A binder for this site on a DUF1488 family protein from Bordetella faces mixed chemistry. Hydrophobic side chains on helices lie among acidic and basic residues, so covering the nonpolar surface risks stripping water from charges that then need new partners.

The target sequence is MFDETARFSPNPKGVAFAFDDRGGDPCVGWVSVDALAELMGKDLSQSEALAAYEKHFCRIHAIVERKISVSQGSRVFVEDLFGA

The starting antibody Fv is VH: EVQLQESGPSLVKPSQTLSLTCSVTGDSVSSHAWSWIRKFPGNKLEYMGYILRDGSSGYHPSLKSRISITRDTSKNQHYLQLSSVTTEDTATYYCANFEFAYWGEGTLVTVSA VL: DIVLTQSPATLSVTPGDSVSLSCRASQSVSSLLHWYQQKSHESPRLLIKYASTLVSGIPSRFSGSGSGTDFTLSINSVETEDFGMYFCQQSLYAPITFGGGTKLEIK

The predicted pose of the binder on its target:
């Protein structure tokens, strides 16, 4: 389930969100607009970035869970999509 | 509608640099991340690396010392260079988009003396 | 590197049979597991993304299931055009890795 309350976060540009992980524990995360733009193949407006998060949330949430599990934080960057 | 086509020599000698071109039609090369994948004899697929929309690249750790992925936006092409090849680099080479939804036709490169 | 082990290596069937192809990951890849078909002299074709999402244009006789480490591609009533190689691929961990493939061949 994607976070319907996700919001655009400036400096650096990204989308901030919250979700429950596989164990039901709350997680907070953030994905860069650049990562979302790579997924969508175009530059994104603020509203388009929110829509891109909603479209790709399964992938983004899985990456957050992986990074938390190895103590790499909870932020998703472009590089995470390819090892992702 | 996006189409990818690999081109380059089909035969390369050991110790030389393998150089391949991926020509992109139906979209701009600068609008997407692109990947190179190769398929060895025996059907083993190996992800080689990528180039991002900003032109920066990332590589498989086992290839990092001898691989380069670059692009030329004016020609709408991206490139693979693999240096110091051996016969173990004989494979069919594919370019693909980031999501692997679009693949080129592939080009067989044989490394042989 | 995440190792994806596909079994069986070869599956010989008659058109009309229903089959299941296995992909097992060396550690959890969540649902970031994708399936490809490659016929002779063709490029790979994406069939299933995110373990169970059928790609637009792929026949509904294909389906995917699983999460974590164990994944299955199912083909209900195999058709003659389905013979070829099938590969799984994970996208959670760098580097991206593929399975060794299952060859689906006519009996």

All structures and outcomes here are computed, and none has been confirmed by experiment. The prefixes H: and L: mark the heavy and light chains, target residues carry no prefix, and numbering is sequential along each chain. Each trial is compared with the baseline, the best design so far.

The first trial puts tyrosine in place of H:Leu52 and glutamate in place of H:Asp54, both in CDR-H2. The leucine rests against Glu38, Val78 and Phe82, while the aspartate only grazes Glu38. The pair is predicted to bind far worse, and no reliable binding geometry emerges. Crowding by the ring is plausible, but the two effects cannot be separated.

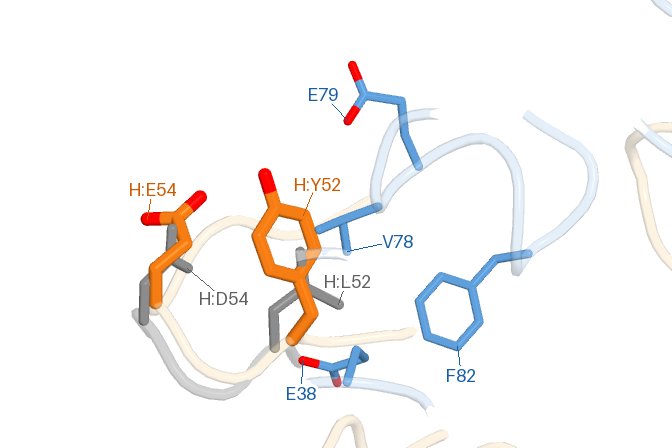
Tyrosine in place of H:Leu52 and glutamate in place of H:Asp54 near Glu38, Val78 and Phe82, with old side chains gray, new ones orange and target residues blue. The close-ups each come from a single predicted structure, whose polar contacts are dashed; the text follows the consensus of the predictions, so the two can differ.

Next comes phenylalanine in place of H:Arg53, which contacts Ala37, Glu38 and Lys42, makes a backbone hydrogen bond to Glu38 and forms a salt bridge with Asp43. The calculation strongly disfavors the substitution and cannot place the antibody with confidence. A neutral ring cannot pair with Asp43, which probably contributes.

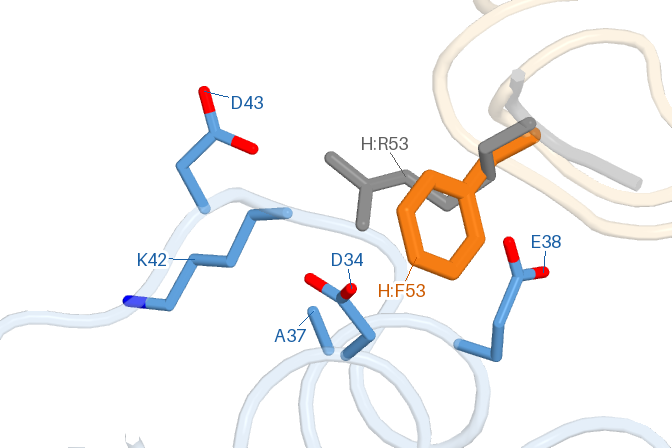
Phenylalanine in place of H:Arg53, overlaid on the earlier pose beside Glu38, Lys42 and Asp43.

Valine in place of H:Leu52 shortens the side chain facing Glu38, Val78 and Phe82. This design is predicted to bind better and becomes the baseline. Valine keeps the same partners, so the contacts do not explain the gain, although a compact residue may fit more easily.

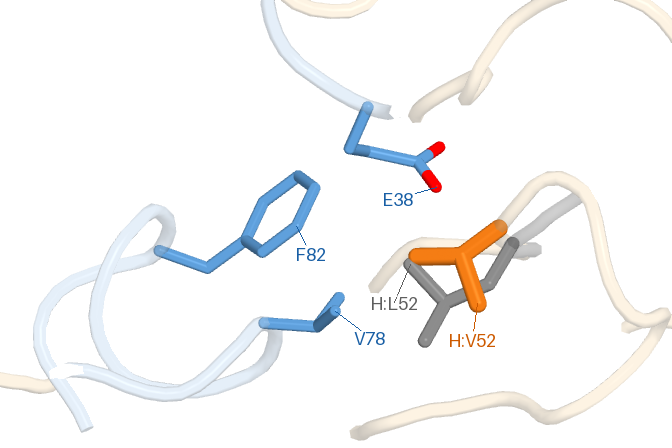
Valine in place of H:Leu52, with Glu38, Val78 and Phe82.

The following trial combines leucine in place of H:Val52, on that same patch, with glycine in place of L:Ser31, a CDR-L1 residue that brushes Arg22. The result is inferior by the score. Leucine touches Val78 and Phe82 but not Glu38, and glycine has no lasting contact. Undoing the valine substitution is the likely cost.

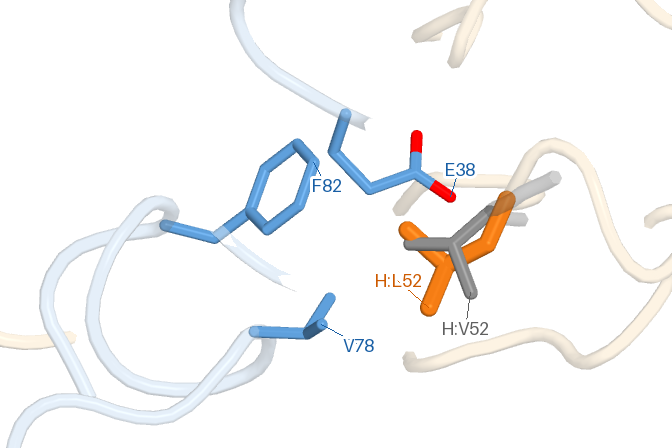
Leucine in place of H:Val52, with Glu38, Val78 and Phe82.

In CDR-L3, proline is tried in place of L:Leu92, which lies against Ala62, Ile63 and Arg66 and makes a backbone hydrogen bond to Arg66. It is predicted to impair binding severely, leaving the arrangement of the complex uncertain. Proline may both distort the loop and cover less of the target helix.

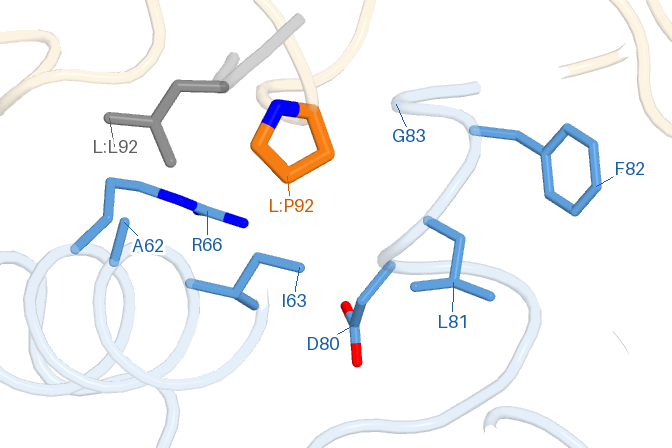
Proline in place of L:Leu92, near Ala62, Ile63 and Arg66.

Glutamine in place of H:Arg53, the partner of Asp43, is then paired with aspartate in place of H:Glu99, a CDR-H3 residue in marginal contact with Leu39 and His56. The variant underperforms badly in silico and has no dependable pose. Loss of the salt bridge would fit both replacements of the arginine, though the aspartate may also contribute.

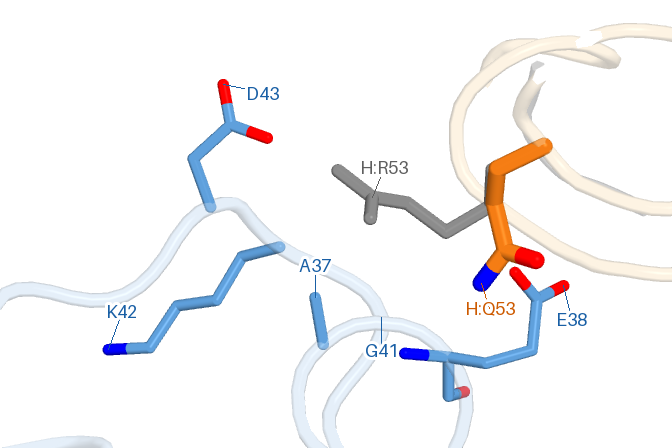
Glutamine in place of H:Arg53, overlaid on the earlier pose near Glu38, Lys42 and Asp43.

Leucine in place of H:Tyr50 alters a CDR-H2 residue that leans on Phe82. Predicted binding is far worse, and no trustworthy contacts can be assigned. The shorter, branched side chain may lack the reach to meet Phe82.

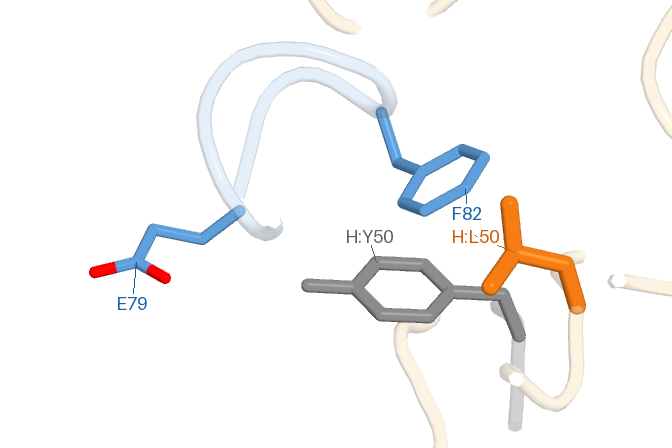
Leucine in place of H:Tyr50, with Glu79 and Phe82.

Glycine in place of L:Ser31, at the fringe near Arg22, is now tested alone. Predicted binding is essentially unchanged, and the baseline keeps its serine. Glycine again makes no steady contact, which suggests that the serine matters little and that leucine caused the earlier pair's decline.

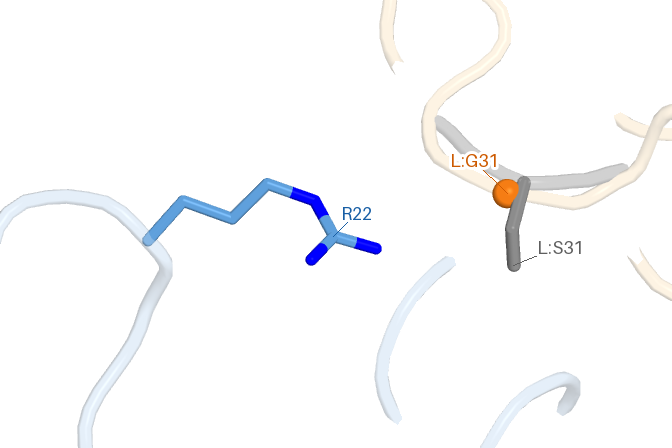
Glycine in place of L:Ser31, beside Arg22.

Asparagine in place of L:Leu92 changes the group presented to Ala62, Ile63 and Arg66. It is far inferior by the score, with no well-defined complex. Asparagine resembles leucine in size but is polar, so this result and that for proline suggest a need for a projecting hydrophobic side chain.

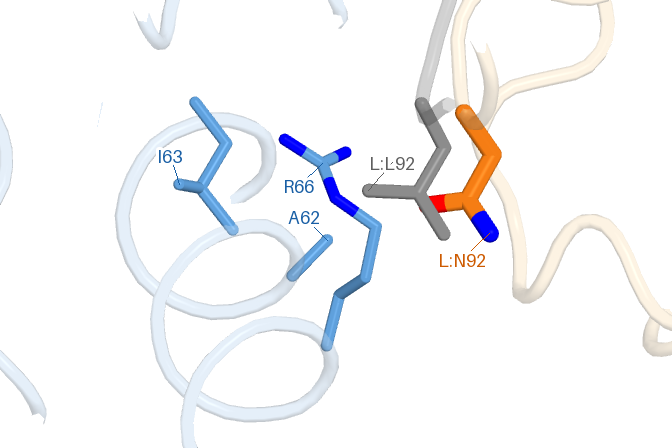
Asparagine in place of L:Leu92, with Ala62, Ile63 and Arg66.

One position along, valine goes in place of L:Tyr93, which rests against Arg66. The calculation strongly favors this design, and it becomes the baseline. Valine retains the Arg66 contact, while its neighbors L:Leu92 and L:Ala94 gain main-chain hydrogen bonds with the backbone of Ala84. The smaller, β-branched residue probably lets the loop settle against the target's C-terminus.

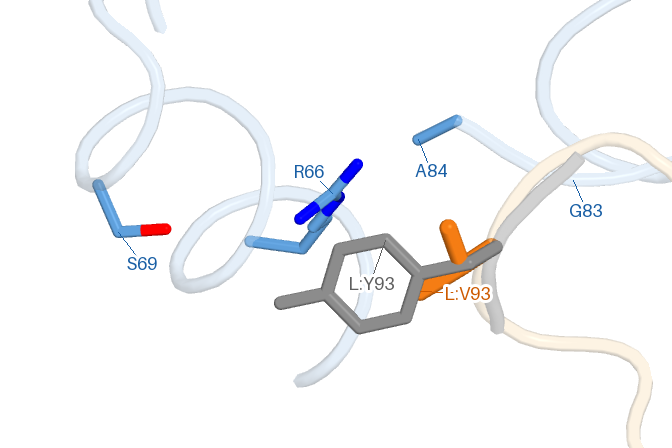
Valine in place of L:Tyr93, near Arg66, Gly83 and Ala84.

Tryptophan in place of L:Ile96 enlarges a CDR-L3 residue that touches Phe82. The variant is about level by the score and is not retained. Tryptophan contacts Leu81, Phe82 and Gly83, and its backbone bonds to that of Gly83. Elsewhere, H:Tyr47 meets Gly83, H:Tyr50 meets Ala84, and L:Gln27 hydrogen-bonds to Arg66. However, H:Ala33 loses its packing and hydrogen bond with Glu38, and L:Leu92 loses its bond with Ala84. The gains and losses appear to cancel.

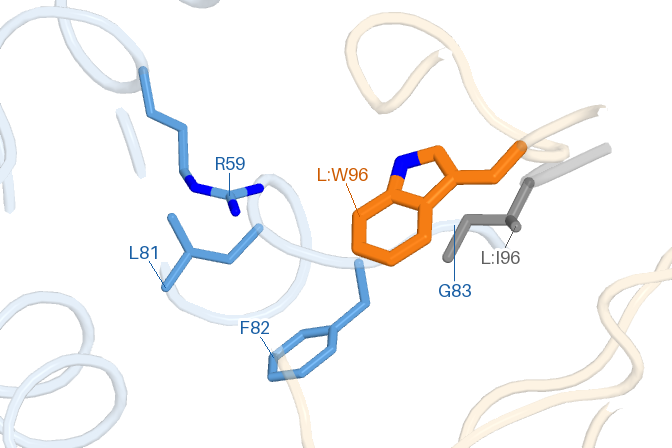
Tryptophan in place of L:Ile96, near Leu81, Phe82 and Gly83.

The next trial sets phenylalanine in place of L:Val93, beside Arg66. It is predicted to bind much worse. The ring still touches Arg66, and L:Leu92 regains its backbone hydrogen bond to that residue, but the bonds to Ala84 disappear. Since phenylalanine behaves like tyrosine here, aromatic bulk seems a likelier obstacle than the hydroxyl.

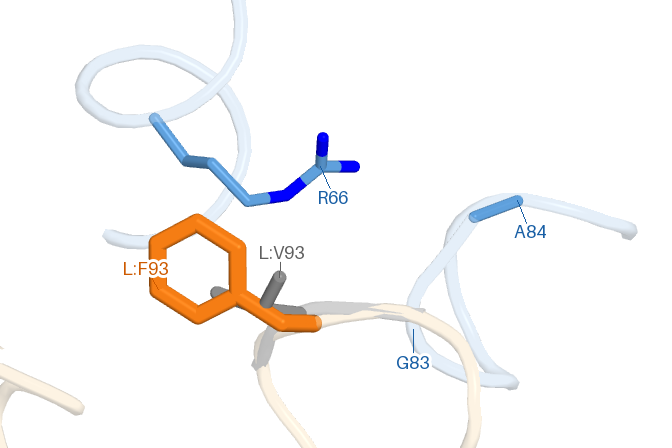
Phenylalanine in place of L:Val93, with Arg66, Gly83 and Ala84.

Arginine in place of H:Tyr50 is combined with leucine in place of H:Phe98. The tyrosine touches Phe82, and the phenylalanine, in CDR-H3, contacts Leu39, Arg59, Leu81 and Phe82. Together the substitutions are predicted to improve binding, and both enter the baseline. Arginine maintains the Phe82 contact, leucine meets Glu38 and Phe82, and L:Leu32 picks up Ala62. Arginine's long chain may supply the reach that leucine lacked at that position, but neither substitution can be credited alone.

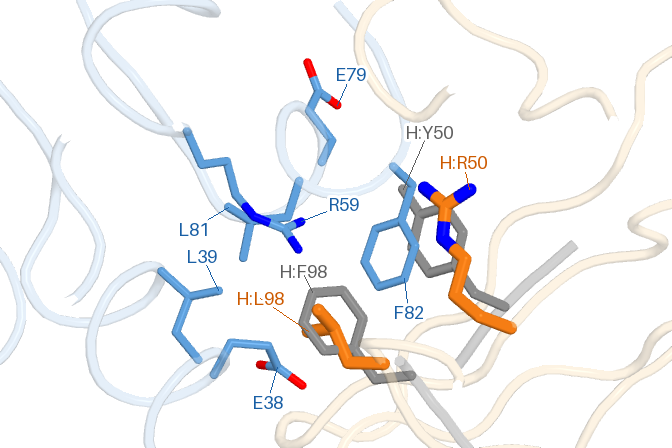
Arginine in place of H:Tyr50 and leucine in place of H:Phe98, near Glu38, Leu39, Arg59 and Phe82.

Another pair puts leucine in place of both L:Ala94 and L:Ile96. The alanine sits against Gly83 and shares a backbone hydrogen bond with Ala84, while the isoleucine touches Phe82. This design is heavily disfavored by the calculation, and its placement is unresolved. Added bulk may crowd the C-terminus, although altered branching beside Phe82 could also matter.

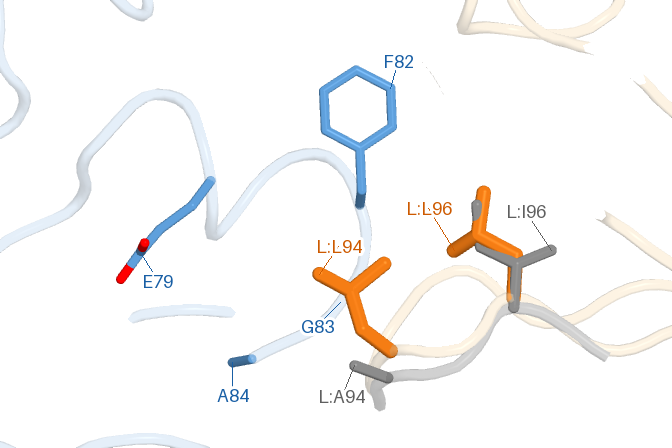
Leucine in place of both L:Ala94 and L:Ile96, overlaid on the earlier pose near Phe82, Gly83 and Ala84.

Phenylalanine in place of H:Val52, which faces Glu38, Val78 and Phe82, comes with histidine in place of L:Ala94, next to Gly83 and Ala84. The combination is predicted to impair binding sharply and yields no credible pose. Both positions may be short of room, though neither enlargement is tested alone.

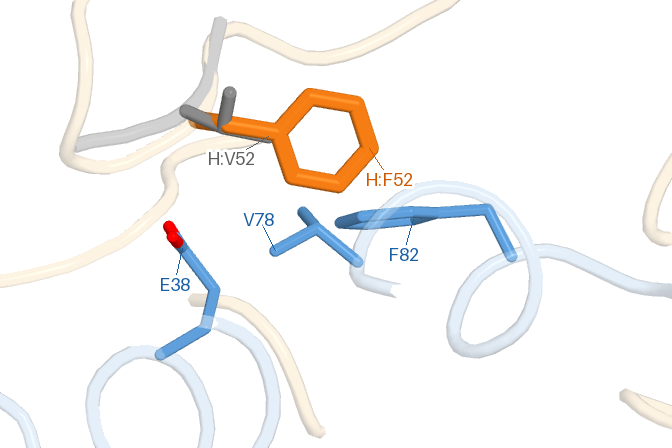
Phenylalanine in place of H:Val52, overlaid on the earlier pose with Glu38, Val78 and Phe82.

Phenylalanine in place of L:Val93, against Arg66, is tried again on the baseline that now carries H:Arg50 and H:Leu98. It underperforms in silico by a wide margin. As before, the ring contacts Arg66 and L:Leu92 recovers its bond there, while the Ala84 bonds are lost. The preference thus appears local to CDR-L3.

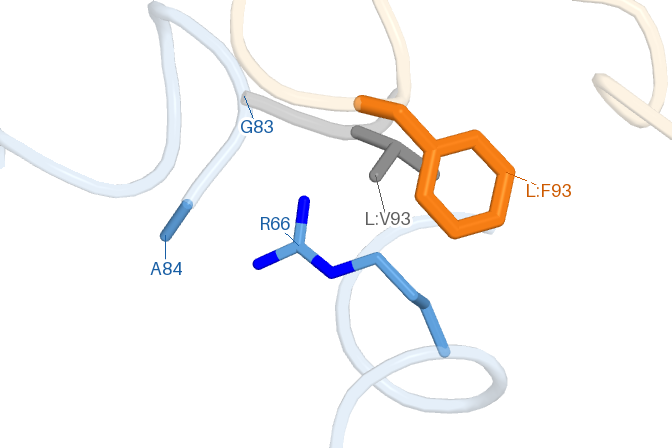
Phenylalanine in place of L:Val93, beside Arg66, Gly83 and Ala84.

The best design overall carries arginine in place of H:Tyr50, valine in place of H:Leu52, leucine in place of H:Phe98 and valine in place of L:Tyr93. It is predicted to bind far better than the starting antibody, and its interface is modelled with confidence.

Its sequence is VH: EVQLQESGPSLVKPSQTLSLTCSVTGDSVSSHAWSWIRKFPGNKLEYMGRIVRDGSSGYHPSLKSRISITRDTSKNQHYLQLSSVTTEDTATYYCANLEFAYWGEGTLVTVSA VL: DIVLTQSPATLSVTPGDSVSLSCRASQSVSSLLHWYQQKSHESPRLLIKYASTLVSGIPSRFSGSGSGTDFTLSINSVETEDFGMYFCQQSLVAPITFGGGTKLEIK

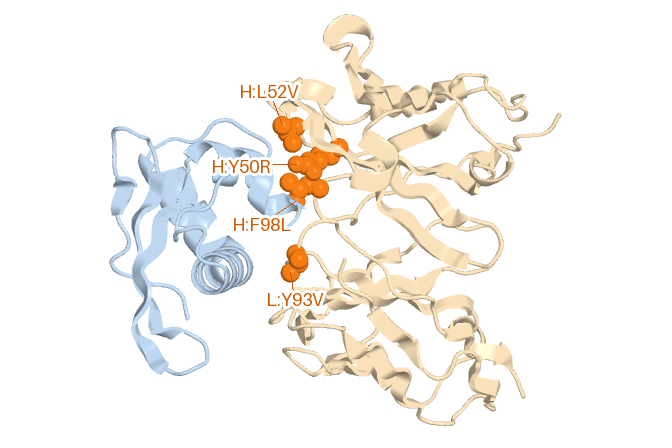
The whole final complex, with the target pale blue, the binder pale orange and side chains that differ from the start as orange spheres.

The predictions favor a binder that surrounds Phe82, here with H:Arg50, H:Val52, H:Leu98 and L:Ile96, and secures the polar groups on either side. In the heavy chain, they favor a compact hydrophobic residue at H:52, arginine at H:53 to pair with Asp43, and a long side chain at H:50, where arginine is supported only in combination with H:Leu98. In the light chain, they favor leucine at L:92 against Ala62 and Ile63, valine at L:93, and probably a small residue at L:94, so that the loop backbone can bond to Ala84. There is more latitude at L:31, which tolerates glycine, and at L:96, which tolerates tryptophan. They argue against aromatic rings at L:93, proline or asparagine at L:92, leucine at H:50, loss of the charge at H:53 and, less certainly, bulk at H:52 or L:94.